Biochemist: The target is a DNA primase/nucleoside triphosphatase C-terminal domain-containing protein from an unclassified Arthrobacter: MSAPNHRQFLSECLERVPAKQPGLSDDELYGLYLSWCLLNARKPGPIASLWAAVRQEGYLQQHRGGRTEWPDLCMTGPAAVDYILASRPSLL

The starting binder is a 116-residue nanobody: QLQLVESGGGLVQAGGSLRLSCTASGSAYPMGWFRQGPGKEREFVAYIRYNGGSTYYADSVKGRFTISRDNAKNTLYLQMNSLKSEDTAVYYCAAFPVSGADGAVWGKGTRVTVSS

How does it sit?

Structural biologist: Every structure and binding outcome here is computed rather than measured. Numbering runs sequentially along each chain, without an antibody scheme. Binder Phe34, Phe44, Phe96 and Trp106 cover a helical target patch around Val81, Ile84 and Leu85, while binder Arg49, Tyr50 and Asn51 gather around target Glu15.

Biochemist: With that as the parent sequence, what do Pro30Tyr and Arg49Ile do?

Structural biologist: Pro30 has no steady contact; Arg49 rests against target Glu15 and hydrogen-bonds to the target's Ser11 backbone. Predicted affinity is much lower. No reliable pose emerges, so contacts cannot explain why.

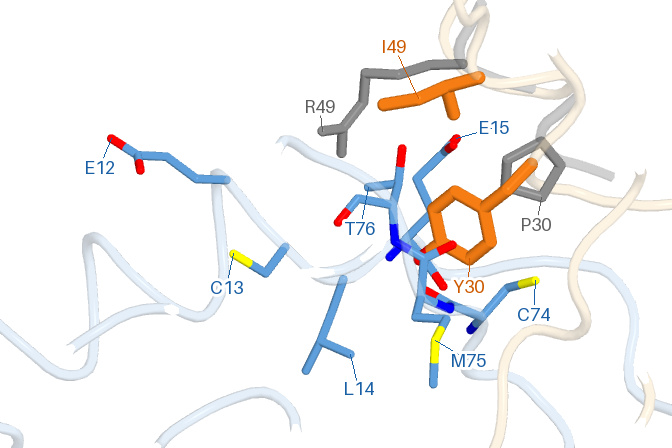
Arg49Ile and Pro30Tyr are overlaid on the parent pose near target Glu15 and Cys74, with old side chains gray, new ones orange and target residues blue. These views use one predicted model apiece and draw its polar contacts as dashes; a bond that most other predictions lack is treated as absent in the text.

Biochemist: And Tyr47Ile with Asn51Arg?

Structural biologist: Tyr47 contacts target Gly77 and Val81, and Asn51 hydrogen-bonds to target Glu15 and Arg16. The pair is predicted to impair binding. Its placement is uncertain, but arginine may be too long to reproduce asparagine's bonds.

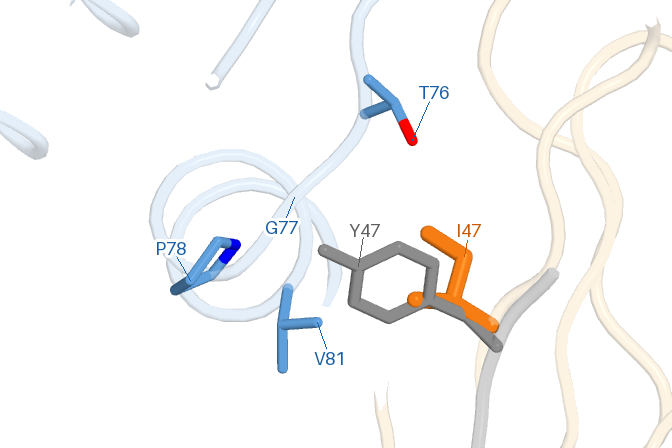
Tyr47Ile beside target Gly77 and Val81.

Biochemist: What about Arg49Tyr and Ser99His?

Structural biologist: Arg49 meets target Ser11 and Glu15, and Ser99 touches target Pro22. The modelled interaction gets much weaker. There is no dependable pose, though removing a positive charge near target Glu15 could contribute.

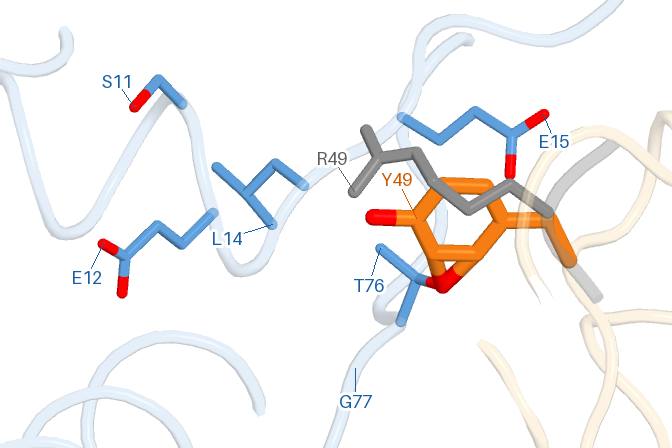
Arg49Tyr near target Ser11 and Glu15.

Biochemist: How does Tyr47Ile fare with Tyr50His?

Structural biologist: Tyr47 lies on target Gly77 and Val81; Tyr50 covers target Val17 and Pro18 and bonds to Glu15 through its own backbone. Predicted affinity is far lower. This candidate cannot be placed reliably, but shrinking both tyrosines may sacrifice packing.

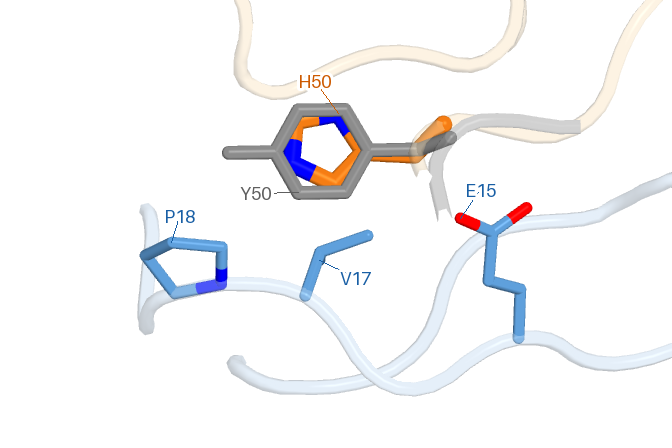
Tyr50His beside target Glu15, Val17 and Pro18.

Biochemist: What about Ser27Glu and Ala101Ser?

Structural biologist: Ser27 grazes target Lys20, and Ala101 grazes target Glu28. Together the replacements are predicted to improve binding, making this the parent sequence. Glu27 has no steady partner, while Ser101's backbone hydrogen-bonds to target Glu28. Binder Arg42 gains contact with target Leu85, and binder Tyr29 loses its bond to target Pro18. The new contacts may help, but neither replacement can be credited alone.

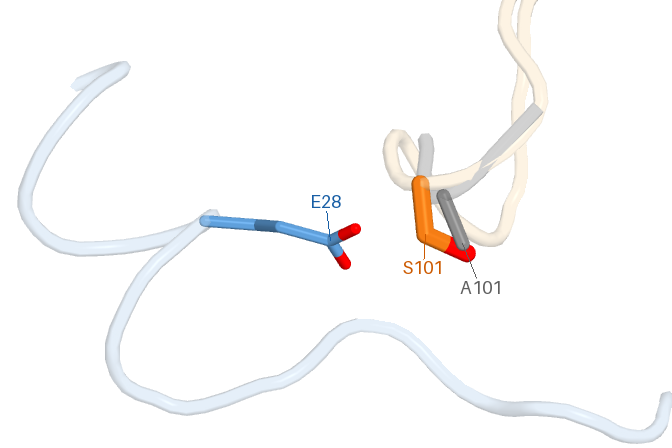
Ala101Ser beside target Glu28.

Biochemist: And Tyr47Asn with Asn51Tyr?

Structural biologist: Tyr47 rests on target Gly77 and Val81, while Asn51 bonds to target Glu15 and Arg16. This is predicted to impair binding severely. Without a trustworthy pose, I can only suggest that a bulky ring fits asparagine's polar site poorly.

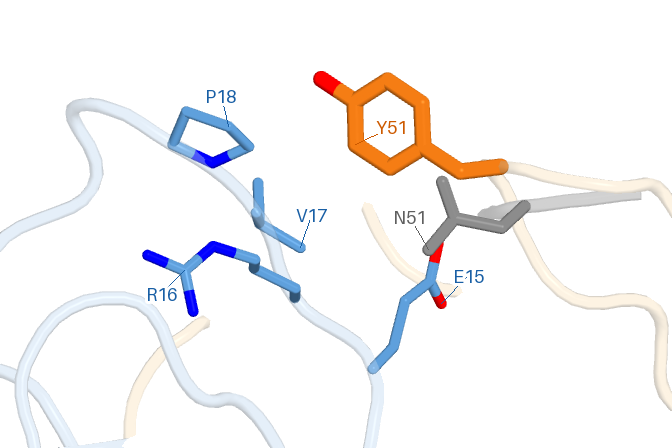
Asn51Tyr near target Glu15 and Arg16.

Biochemist: What do Glu27Asp and Tyr29Gln do?

Structural biologist: Glu27 has no lasting contact, and Tyr29 now leans on target Cys74. The modelled interaction gets weaker. Asp27 stays unengaged, and Gln29 only brushes target Val17, Lys20 and Cys74. Lost aromatic packing may outweigh gains elsewhere, including a salt bridge between binder Arg49 and target Glu15.

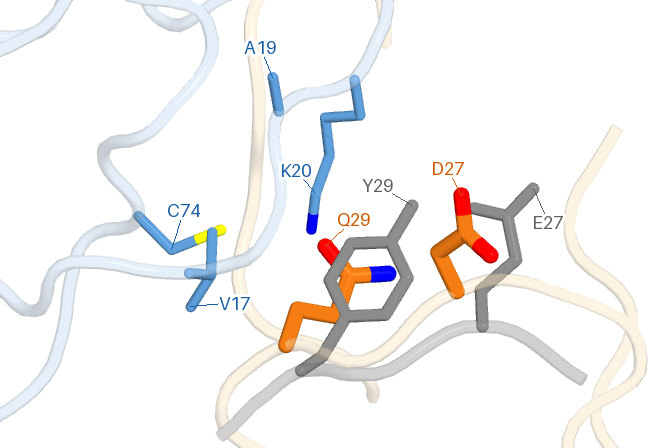
Tyr29Gln and Glu27Asp with target Val17, Lys20 and Cys74.

Biochemist: And Tyr29Arg with Tyr50His?

Structural biologist: Tyr29 touches target Cys74, and Tyr50's ring covers target Val17 and Pro18. Predicted affinity is much lower. Arg29 finds no steady partner; His50 hydrogen-bonds to target Glu15 but leaves that nonpolar pair. Binder Glu27 gains a salt bridge to target Lys20, yet these polar contacts apparently cannot replace the tyrosines' packing.

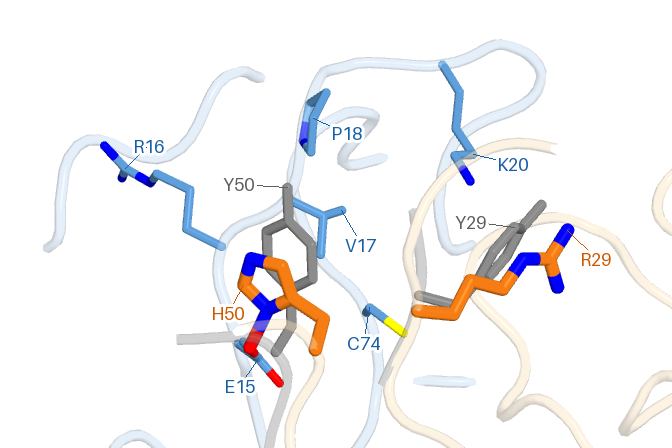
Tyr50His and Tyr29Arg with target Glu15, Val17, Pro18 and Cys74.

Biochemist: What about Phe96Trp and Val98Ile?

Structural biologist: Phe96 nestles among target Thr76, Ala80, Val81 and Ile84. Val98 touches target Lys20 and Cys74 and shares a backbone hydrogen bond with target Leu24. The modelled interaction gets far weaker, with no convincing pose. Both side chains grow, so crowding is plausible.

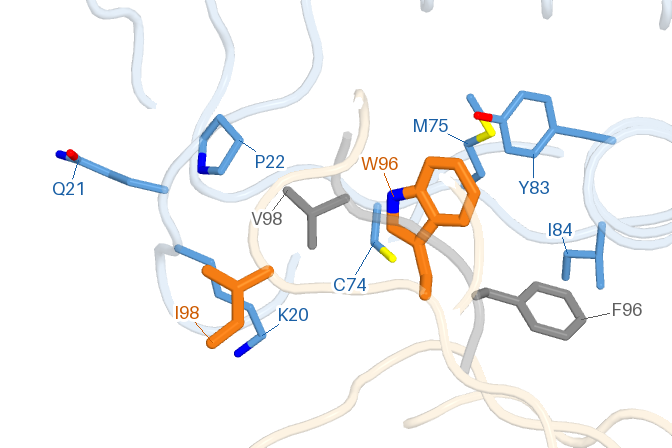
Phe96Trp and Val98Ile overlaid on the parent pose near target Lys20, Cys74 and Ile84.

Biochemist: And if Phe96Trp comes with Ala28Glu?

Structural biologist: Binder Ala28 has no steady contact, while Phe96 occupies that same site. Predicted affinity is lower. The new glutamate's backbone bonds to target Lys20. Trp96 bonds to the target's Met75 backbone and keeps Ile84, but leaves Thr76, Ala80 and Val81, suggesting that the larger ring fits this target patch less well.

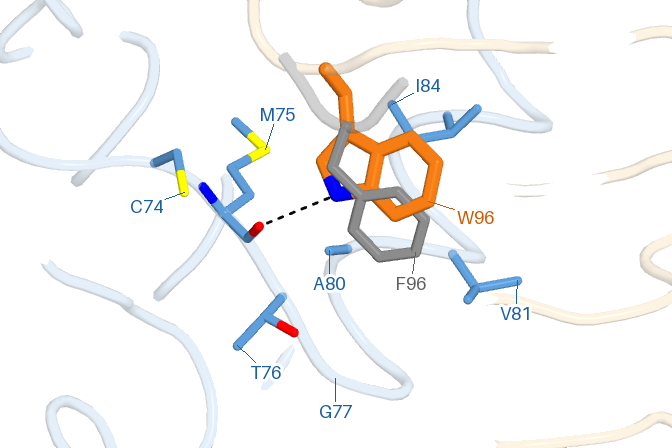
Phe96Trp among target Met75, Thr76, Ala80, Val81 and Ile84.

Biochemist: What do Gly52Asp and Val98Gly do?

Structural biologist: Gly52 has no regular partner; Val98 contacts target Lys20, Leu24 and Cys74. The modelled interaction gets stronger, and this candidate becomes the parent sequence. Asp52 remains unengaged, and Gly98 only skims target Leu24, Leu73 and Cys74. Binder Tyr47 and Gly103 gain hydrogen bonds to target Gly77 and Glu28 respectively, while binder Ser99 and Gly100 each lose a contact. Glycine may let the loop resettle, though its effect cannot be separated from aspartate's.

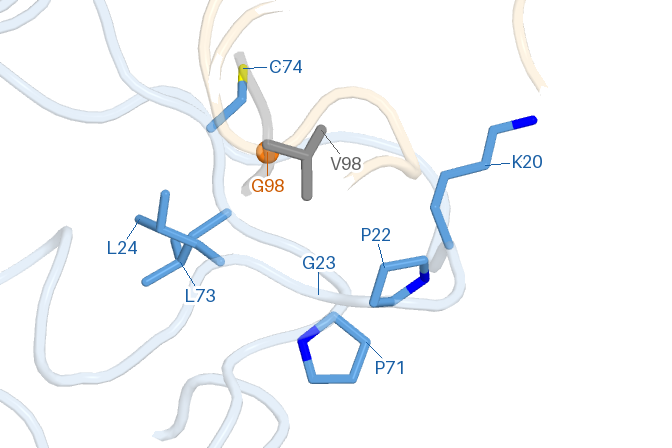
Val98Gly near target Lys20, Leu24 and Cys74.

Biochemist: How about Tyr47Val and Pro97Ala?

Structural biologist: Tyr47 contacts target Gly77 and Val81. Pro97 lies against target Met75 and Ile84, sharing a backbone bond with the former. Predicted affinity is about the same, so the parent sequence stays. The pose shifts: Val47 grazes target Val81, and Ala97's backbone bonds to target Lys20. New packing by binder Pro30 and Tyr56 may compensate for the losses.

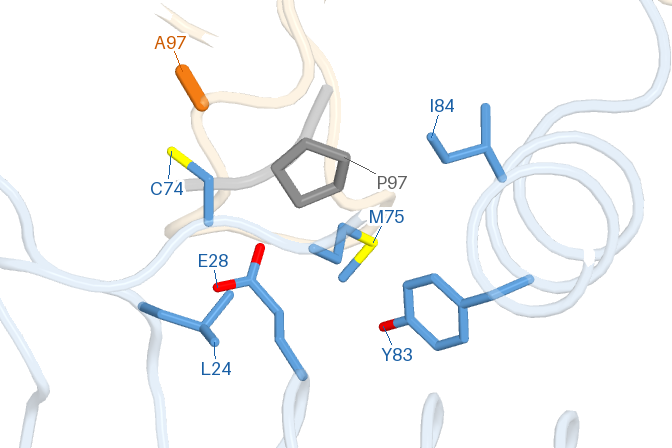
Pro97Ala near target Met75 and Ile84.

Biochemist: And Pro97Thr with Ala104Tyr?

Structural biologist: Both original residues touch target Ile84, and Pro97 also bonds to target Met75. These replacements are predicted to impair binding greatly. Tyr104 keeps target Ile84 and reaches Arg88, but Thr97 merely brushes target Lys20 and Cys74. Losing proline's contacts, along with binder Tyr47's bond to target Gly77, may be responsible.

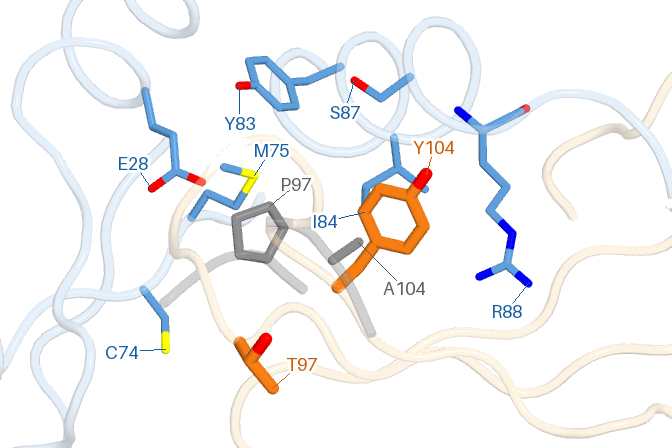
Pro97Thr and Ala104Tyr with target Met75, Ile84 and Arg88.

Biochemist: What about Phe96Ile and Gly100Thr?

Structural biologist: Phe96 sits against target Thr76, Ala80, Val81 and Ile84; Gly100 lightly touches the target's Lys20 to Pro22 stretch. Predicted affinity is far lower. The binder shifts, leaving Ile96 just grazing target Lys20 and Met75, and Thr100 without steady contact. A branched side chain probably substitutes poorly for the flat ring, though threonine could also restrict the loop.

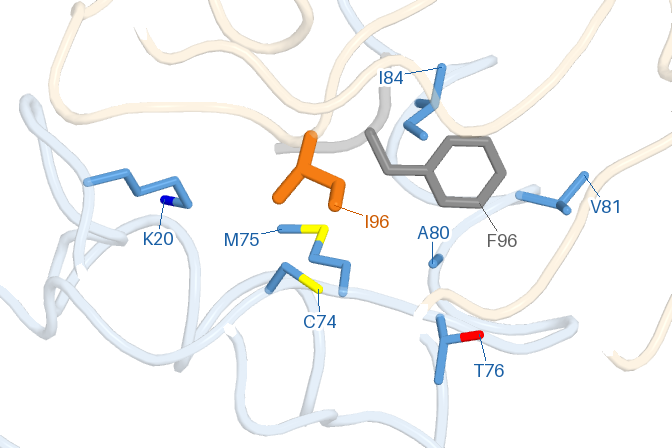
Phe96Ile with target Met75, Ala80, Val81 and Ile84.

Biochemist: And Arg49Leu with Pro97Thr?

Structural biologist: Arg49 now forms a salt bridge with target Glu15, and Pro97 holds target Met75 and Ile84. The modelled interaction gets much weaker. In a shifted pose, Leu49 touches target Glu15 and Thr76, and Thr97's backbone bonds to target Lys20. Leucine cannot pair with the carboxylate's charge, which may matter, but threonine could share the blame.

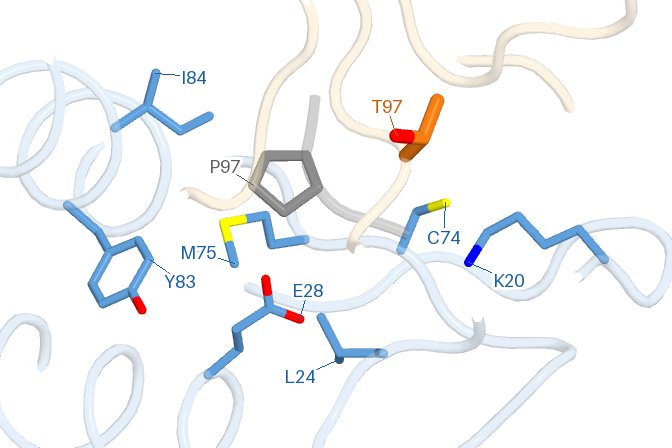
Pro97Thr near target Lys20, Met75 and Ile84.

Biochemist: What do Pro97Ser and Asp102Tyr do?

Structural biologist: Pro97 has those same contacts, while Asp102 forms a salt bridge with target Arg67 but sits near the like-charged target Glu28. Predicted affinity is essentially unchanged, and the parent sequence is kept. Ser97's backbone bonds to target Lys20. Tyr102's backbone bonds to target Glu28, and the residue lies against target Ser87 and Arg88. Added packing and reduced repulsion may balance the lost contacts.

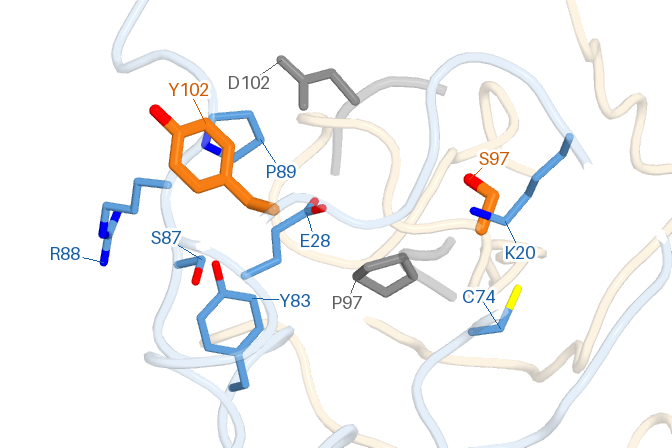
Pro97Ser and Asp102Tyr with target Lys20, Glu28, Ser87 and Arg88.

Biochemist: Which candidate ranks highest overall?

Structural biologist: The one carrying Ser27Glu, Gly52Asp, Val98Gly and Ala101Ser: QLQLVESGGGLVQAGGSLRLSCTASGEAYPMGWFRQGPGKEREFVAYIRYNDGSTYYADSVKGRFTISRDNAKNTLYLQMNSLKSEDTAVYYCAAFPGSGSDGAVWGKGTRVTVSS

Its predicted affinity is much higher than the starting design's, with moderate confidence in the modelled interface.

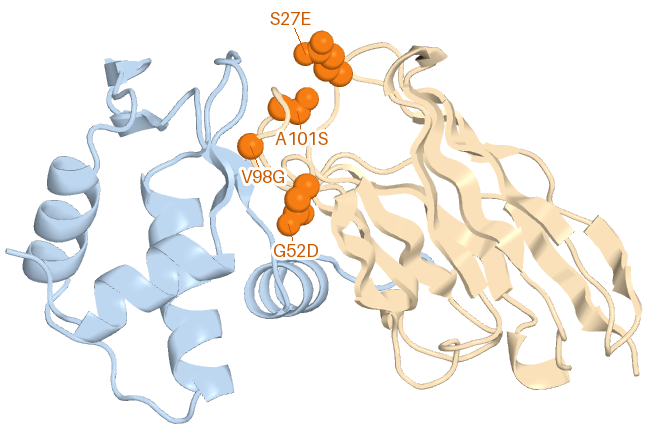
The final complex, with the target pale blue, the binder pale orange and side chains that differ from the start as orange spheres.

Biochemist: So what does this target want from a binder?

Structural biologist: The predictions favor hydrophobic cover for target Val81, Ile84 and Leu85, supplied by binder Phe34, Phe44, Phe96 and Trp106. Around target Glu15, they favor a positive Arg49 and a compact, hydrogen-bonding Asn51 on the binder, with its Tyr29 and Tyr50 over target Val17 and Pro18. In the binder's loop, they favor small Gly98 and Ser101, which arrive alongside Asp52 and Glu27 respectively.

They disfavor candidates that replace binder Tyr29, Arg49, Tyr50 or Asn51, or put tryptophan or isoleucine at 96 or threonine at 97. Binder Tyr47 and Pro97 look more negotiable, since valine at 47 and alanine or serine at 97 are tolerated in particular combinations. Because every replacement comes paired with another, each preference for a single position remains an inference.